# Side-chain replacements in a minibinder against a cupin domain protein

The target is the (S)-ureidoglycine aminohydrolase cupin domain-containing protein from Rhodospirillales.

Target sequence: MIKRLVNAGGLPSADLEDWGKVAVPIGEPVAQLRGTSPTEKGKEPDFGIWECSPGKWQRQIKNAEFAHFVAGRCTFHAENGQVIDISAGDALYFPANSMGVWEIHETVRKTYILLP

Starting binder sequence: SEAERRFKLLERLRMEAEKLFEAVVAEAKEKMPPEEFERVMKELRKQERAAEDDDLQLEVIYKQGRERLLRLMQ

Co-folded model of the target and the binder:
């Protein structure tokens, strides 16, 4: 079945599900997550809309991921030394087990898919 | 490789924390007032879902969740 992420860039934040605060924050503010995923677990790759408020936090991107950022501004500080500044309009490929720190400057939103 | 060993270790630590957490969940279900139990579990399962498969975050969620439930049962 074909599934849609309707109006991903324009959907109000209030219409996204509250996913709570990040579990491994660094200082203040503590980033908050919102999103939606129409994924049928076990039957298809996880994909959806992910939104993150300002804050720094530790992240393991365990599955390879393709993501298109549609709003906001952030920096990913990879453990391998790479520092990636991300703005609305950018799309990124994250290899499996990309380890690092998210630094969210302005609330970001992305559409994403996790690759097997 | 060393990187593969590290990621496998992270996965093992998350799995161990999850196992201990789930054991306490079973105990908490029997001992806590049902309304309080359901409210706390809703919060914890939301955090777990948002962490996806991030072993770093999941380990913290399971450890902190276990500690929270143990305190609430006293």
């Amino acid at each position: 079945m074909i599934k849609r992420l309707v109006n991903a860039g324009g959907l109000p934040s209030a219409d996204l599900e509250d996913w709570g605060k990040v579990a491994v924050p660094i200082g203040e503010p503590v980033a908050q997550l919102r999103g939606t995923s129409p994924t049928e677990k076990g039957k298809e790759p996880d994909f959806g809309i992910w939104e993150c408020s300002p804050g720094k936090w530790q992240r393991q991107i365990k599955n390879a991921e393709f993501a298109h950022f549609v709003a906001g501004r952030c920096t990913f500080h990879a453990e391998n030394g790479q520092v990636i500044d991300i703005s609305a309009g950018d799309a990124l490929y994250f290899p499996a087990n990309s380890m690092g720190v998210w630094e969210i400057h302005e609330t970001v939103r992305k559409t994403y898919i996790l690759l097997p | 490789s060393e990187a593969e060993r590290r990621f496998k270790l992270l996965e093992r630590l998350r799995m161990e924390a999850e196992k201990l957490f789930e054991a306490v969940v079973a105990e908490a279900k029997e001992k806590m007032p049902p309304e309080e139990f359901e409210r706390v579990m809703k919060e914890l399962r939301k955090q777990e879902r948002a962490a996806e498969d991030d072993d770093l975050q999941l380990e913290v969620i399971y450890k902190q969740g276990r500690e929270r439930l143990l305190r609430l049962m006293q």

All structures and outcomes here are computed, not measured.

## Variant 1: A51S

With A51S, the binder ranks higher than the starting design. Ala51, in its second helix, only grazes target Arg59, and serine finds no lasting partner. The changes lie elsewhere: binder Asp53 gains hydrogen bonds to target Arg59 and the Lys62 backbone, while binder Lys46 stops resting against target Asp18 and Trp19. Serine may therefore act indirectly, by letting the following loop settle against the target. A51S is carried forward.

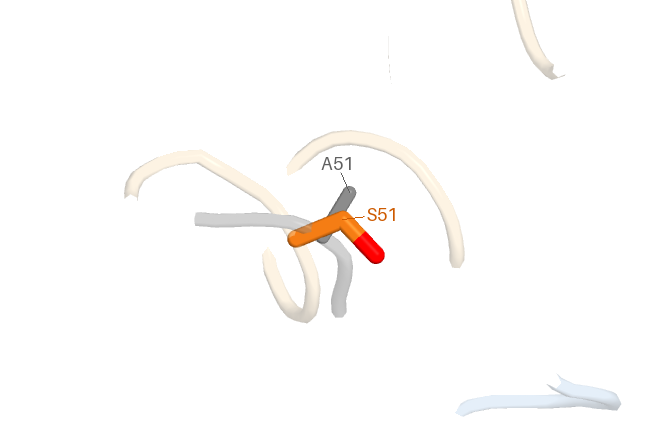
A51S, with the old side chain in gray and the new in orange; target residues, blue in other close-ups, are too distant to appear. Throughout, dashed lines are the polar contacts of just the one model drawn; some don't hold up in repeat predictions, and the text doesn't count them.

## Variant 2: D55T

D55T ranks far lower than the best design so far. At the start of the binder's third helix, Asp55 lies against target Lys62 and forms a salt bridge with it. Threonine keeps the backbone hydrogen bond to target Gln60 and adds side-chain bonding there, but gives up Lys62. Binder Phe7 also loses touch with target Met99. A neutral hydroxyl appears to be a poor substitute for the charge pair.

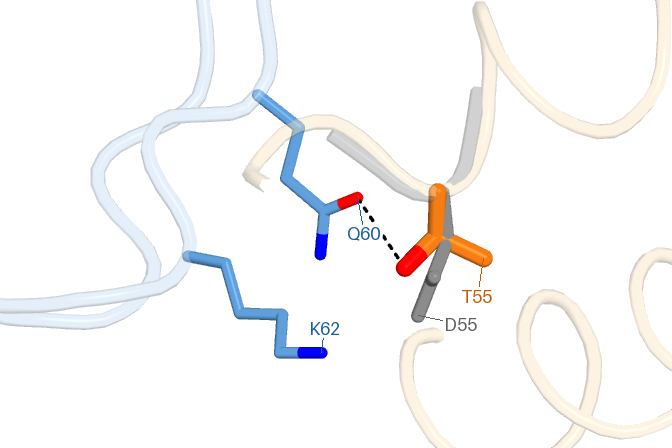
D55T beside target Gln60 and Lys62.

## Variant 3: F7R

The replacement F7R leaves the ranking about the same. Phe7, in the binder's first helix, rests on target Asn97 and Met99. Arginine retains only Asn97, while binder Leu10 takes up contact with Met99. That hydrophobic stand-in may offset the loss of the ring. Phe7 stays.

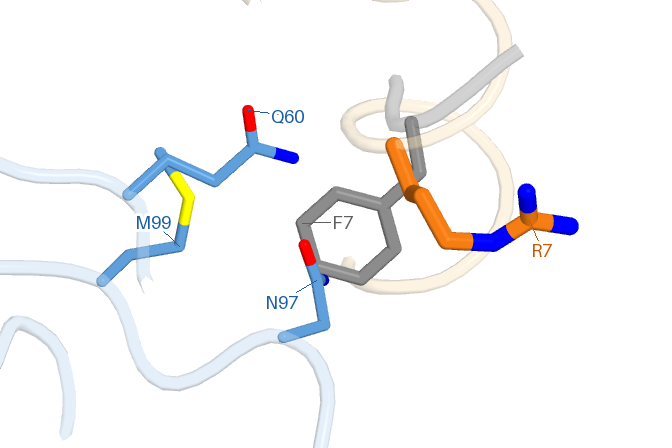
F7R with target Gln60, Asn97 and Met99.

## Variant 4: D54A and D55E

Together, D54A and D55E rank far lower. Asp54, in the binder's loop, normally pairs with target Arg59 and hydrogen-bonds to the Gln60 backbone, while binder Asp55 pairs with target Lys62. Alanine removes one carboxylate, and glutamate extends the other. The variant cannot be placed reliably on the target, so its contacts are unknown, and neither replacement can be blamed alone.

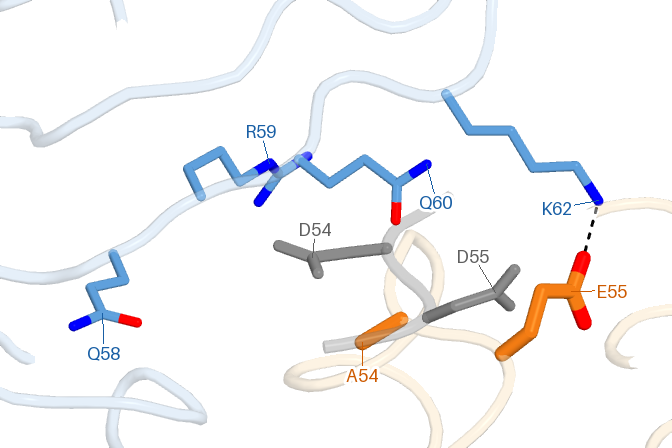
D54A and D55E with target Gln58, Arg59, Gln60 and Lys62.

## Variant 5: L44I and E52R

Combining L44I with E52R makes little difference to the ranking. Binder position 44, in the second helix, has no persistent target contact with either side chain. In the loop, Glu52 forms a salt bridge with target Lys41, whereas Arg52 forms one with target Asp46. Binder Asp53 also loses a hydrogen bond to target Asn63. Trading one charge pair for another seems roughly neutral, and neither replacement is kept.

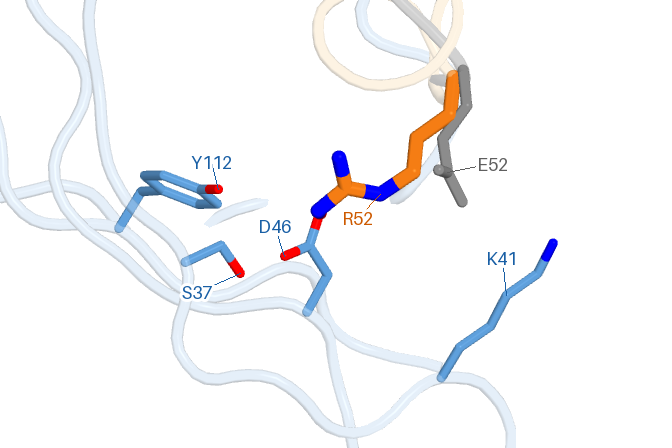
E52R among target Ser37, Lys41, Asp46 and Tyr112.

## Variant 6: D53N

D53N ranks higher. The binder's loop residue Asp53 has a salt bridge with target Arg59, but also sits near the negative charge of target Glu65. Asparagine gives up that bridge and some hydrogen bonding, yet still fits against target Lys62, Asn63 and Leu114 and bonds to the backbone of the first two. The likely benefit is that a neutral amide preserves the shape while removing the repulsion. D53N joins A51S in the best design so far.

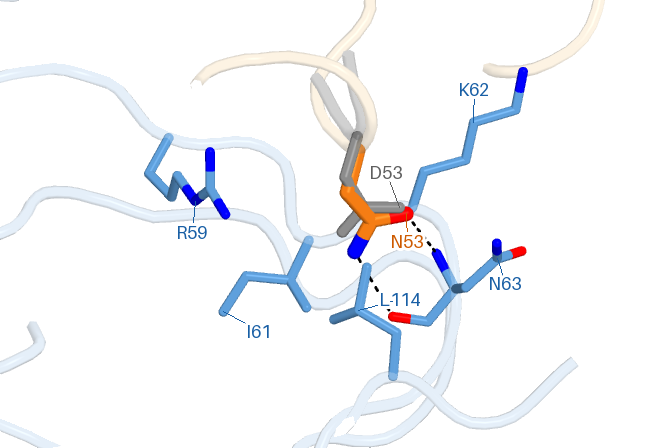
D53N with target Arg59, Lys62, Asn63 and Leu114.

## Variant 7: D54S

The D54S variant ranks lower. Serine preserves the binder loop's hydrogen bond to the backbone of target Gln60, but loses both the packing and the salt bridge with target Arg59. Binder Gln57 now touches Arg59 and lets go of its hydrogen bonds to target Ala23 and Val24. This suggests that hydrogen bonding alone is insufficient at position 54.

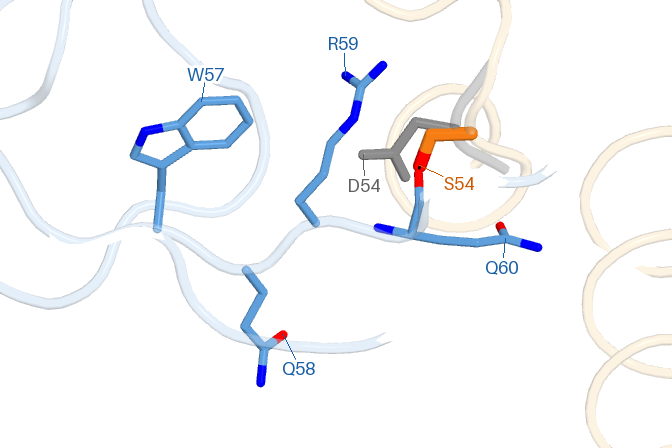
D54S alongside target Trp57, Gln58, Arg59 and Gln60.

## Variant 8: E52R

On its own, E52R ranks about level with the best design so far. The loop again exchanges target Lys41 for Asp46 as its salt-bridge partner, and binder Lys46 picks up a bridge to target Glu17. Turning repulsion from Asp46 into attraction looks favorable, so the contacts do not explain the lack of improvement. Glu52 remains.

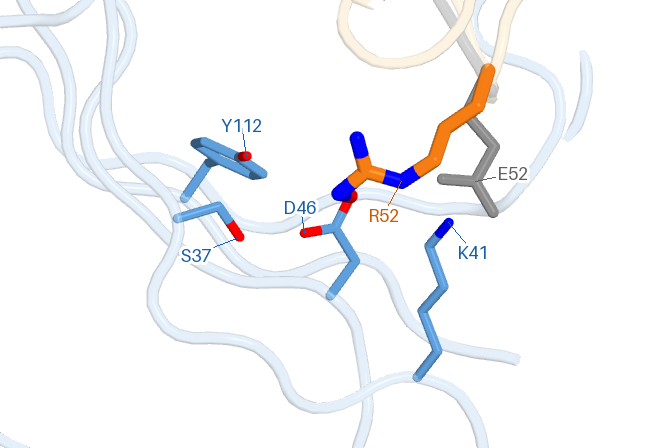
E52R with target Lys41 and Asp46, plus Ser37 and Tyr112.

## Variant 9: E11A and A50G

Pairing E11A with A50G moves the design higher in the ranking. In the binder's first helix, Ala11 drops the salt bridge that glutamate makes with target Lys62. In the second, Ala50 rests on target Trp19, while Gly50 only brushes Trp19 and Leu33. Binder Lys46 now lies against target Asp18 and Trp19, bridging to Asp18, and binder Leu56 loses its packing against target Gln60.

Removing a methyl group may let the second helix sit more comfortably, but neither replacement is tested alone. Both are carried forward.

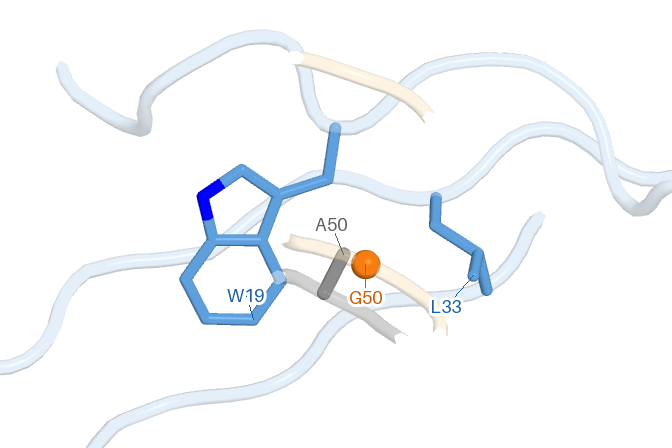
A50G near target Trp19 and Leu33.

## Variant 10: R14K and E52R

The ranking is essentially unchanged by R14K with E52R. Lysine at binder position 14, in the first helix, leaves a positive charge near target Lys62, just as arginine does. Binder Arg52 reaches target Trp19, Tyr112 and Asp46, while binder Arg49 switches its salt bridge from Asp46 to target Glu17. The arginines may simply be redistributing partners. Neither replacement is retained.

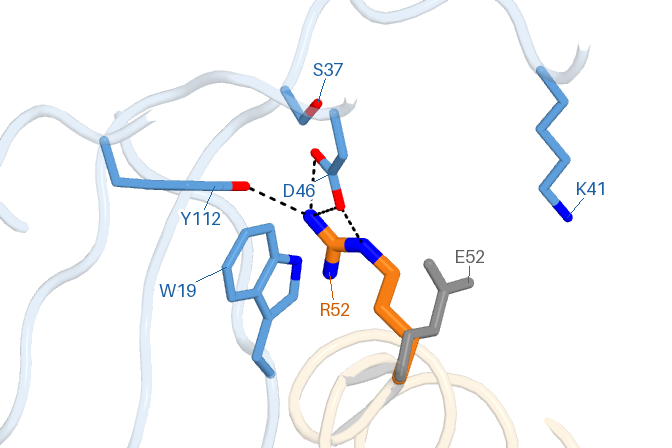
E52R amid target Trp19, Lys41, Asp46 and Tyr112.

## Variant 11: N53S

N53S ranks lower than the best design so far. Serine still hydrogen-bonds to target Lys62 and Asn63, but lacks asparagine's close fit against those residues and Leu114. Binder Arg49 also loses its bridge to target Asp46. Since both side chains are neutral, this loop position probably needs to fill space as well as supply polar groups.

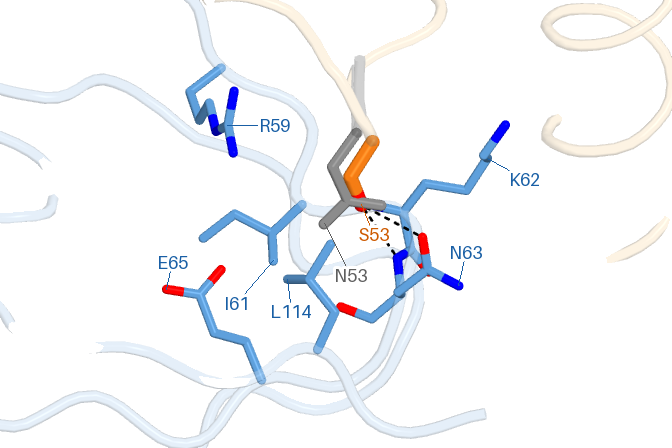
N53S with target Lys62, Asn63, Glu65 and Leu114.

## Variant 12: K46A and E52A

A variant carrying K46A and E52A ranks about the same. In the binder's second helix, Ala46 still touches target Trp19 but loses Asp18. In the loop, Ala52 sheds both the attraction to target Lys41 and the repulsion from target Asp46. Binder Arg49 moves from Asp46 to target Glu17. The deleted salt bridges appear dispensable, at least together, and the best design so far is unchanged.

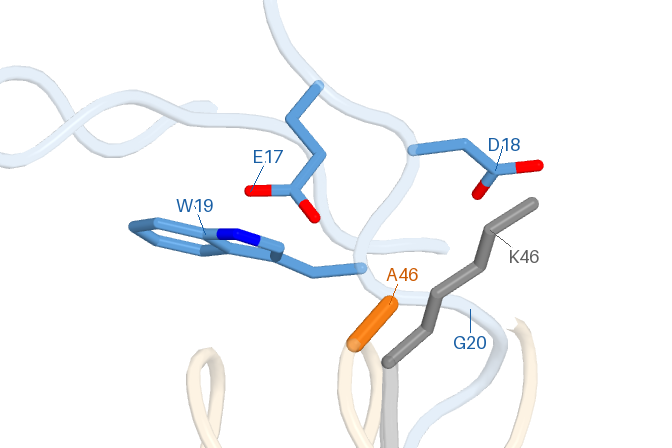
K46A beside target Glu17, Asp18, Trp19 and Gly20.

## Variant 13: R6Y and D54H

With R6Y and D54H, the design falls far lower. Arg6 in the binder's first helix ordinarily pairs with target Glu79, and Asp54 with target Arg59. Tyrosine and histidine cannot supply the matching charges, which is a plausible cause. However, no dependable binding arrangement is predicted, and the two effects cannot be separated.

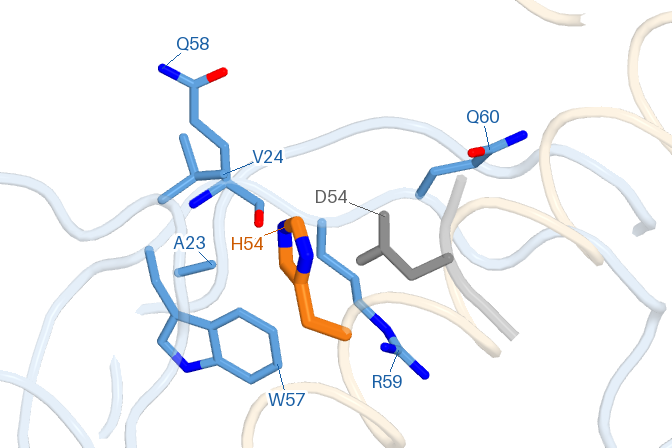
D54H, with the variant laid onto the earlier design's pose, near target Ala23, Val24 and Trp57 through Gln60.

## Variant 14: G50V and D54T

G50V plus D54T ranks far lower. The binder adopts a different placement, with loop residue Thr54 against target Trp19 instead of Arg59 and Gln60. Val50, in the second helix, makes only glancing contact with Trp19, much as glycine does. Losing the carboxylate, adding branched bulk at position 50, or both could cause the shift.

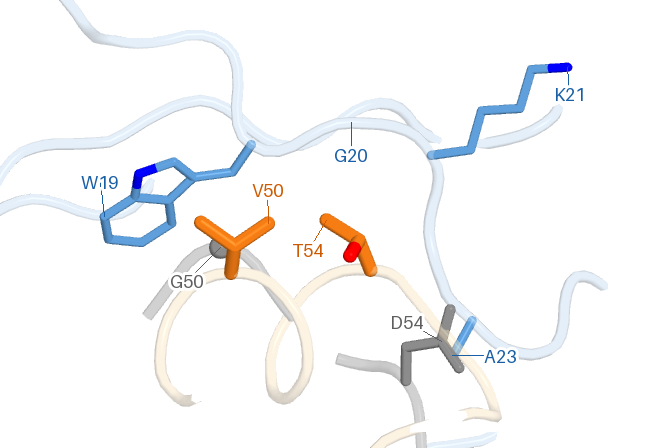
D54T and G50V, with the old binder laid onto the new pose, near target Trp19, Gly20, Lys21 and Ala23.

## Variant 15: Q47W and R49Y

Introducing Q47W and R49Y also sends the ranking far lower. Both sit in the binder's second helix. Trp47 rests on target Gly20, replacing glutamine's hydrogen bond to the Lys21 backbone. Tyr49 keeps contact with target Trp19 and adds Ser37 and Lys41, but forfeits arginine's bridge to Asp46. Binder Lys46 loses target Asp18 and Trp19. The large rings may disturb how this helix sits, though their separate effects are unknown.

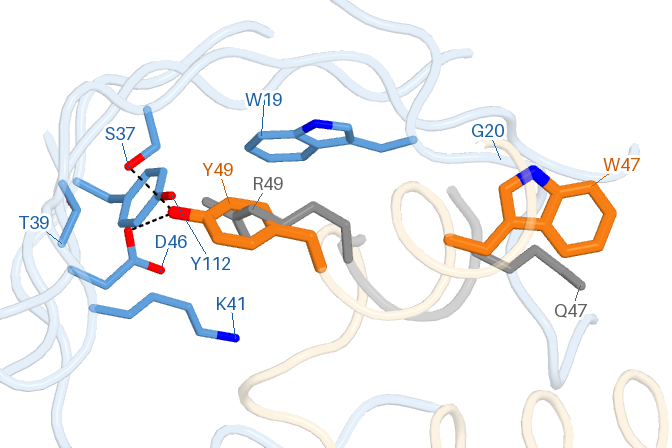
Q47W and R49Y with target Trp19, Gly20, Ser37, Lys41 and Asp46.

## Variant 16: N53R and D54E

The combination of N53R and D54E ranks far lower. In the best design so far, these binder loop positions fit closely against target Arg59, Gln60, Lys62 and Asn63. The variant has no trustworthy placement from which to read new contacts. Both side chains grow longer and position 53 gains a positive charge, so a poor fit is plausible even though position 54 stays acidic.

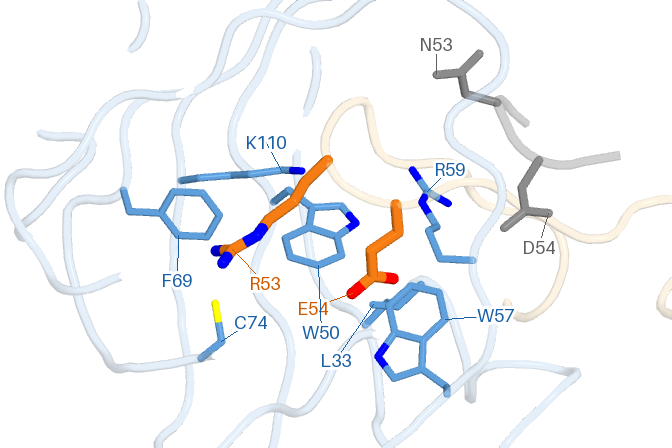
N53R and D54E, with the variant laid onto the earlier design's pose, shown with target residues including Leu33, Trp57 and Arg59.

## Variant 17: E52I and D54Y

E52I with D54Y comes out far lower in the ranking. In the binder loop, Ile52 loses the bridge to target Lys41, while its backbone bonds to target Arg59. Tyr54 spreads across target Trp57 through Gln60 and bonds to the Gln58 backbone, but cannot form a salt bridge with Arg59. Binder Gln47, Leu56 and Gln57 also lose contacts. Given the tolerance of position 52 in other variants, D54Y is the likelier cause, although it is not isolated.

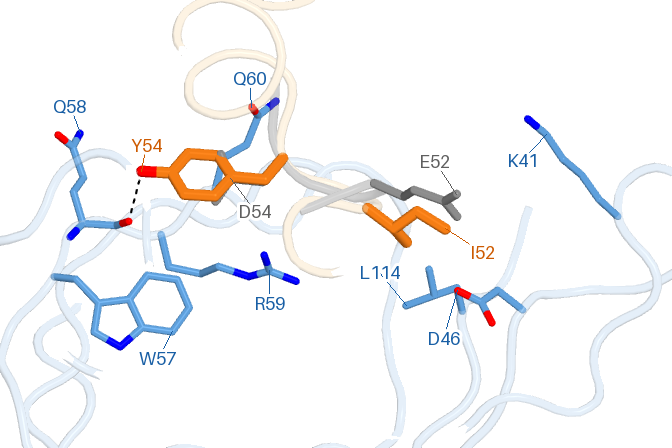
D54Y and E52I with target Lys41, Asp46, Trp57 through Gln60, and Leu114.

## The final design and what the target favors

The best design overall is variant 9, carrying E11A, A50G, A51S and D53N. It ranks far higher than the start, and its interface is predicted with confidence.

Final binder sequence: SEAERRFKLLARLRMEAEKLFEAVVAEAKEKMPPEEFERVMKELRKQERGSENDDLQLEVIYKQGRERLLRLMQ

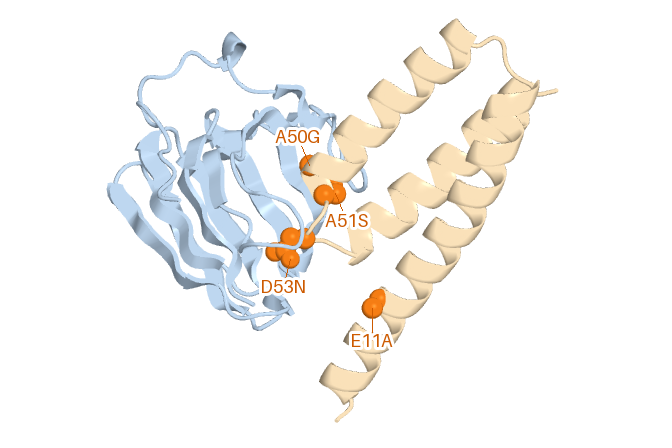
The whole final complex, with the target in pale blue, the binder in pale orange and side chains that differ from the start as orange spheres.

The predictions favor short, polar side chains at binder positions 53 to 55, matched to the target stretch from Arg59 to Asn63. Position 53 does best with asparagine, which is neutral near target Glu65 yet large enough to reach Leu114. Positions 54 and 55 favor aspartates, facing target Arg59 and Lys62 respectively. Every variant that replaces either one ranks lower.

Around this center, binder Gln57, Val60 and Ile61 cover the target's Ala23 and Val24 patch, although no variant tests them. The predictions also favor serine at binder position 51, and glycine at 50 together with alanine at 11. Positions 7, 14, 44, 46 and 52 tolerate the replacements tried, and rearranging salt bridges around position 52 brings no clear gain.

For predicted binding, the changes to avoid are removing either central carboxylate, shrinking Asn53, lengthening positions 53 and 54 together, and placing large aromatic rings at both 47 and 49.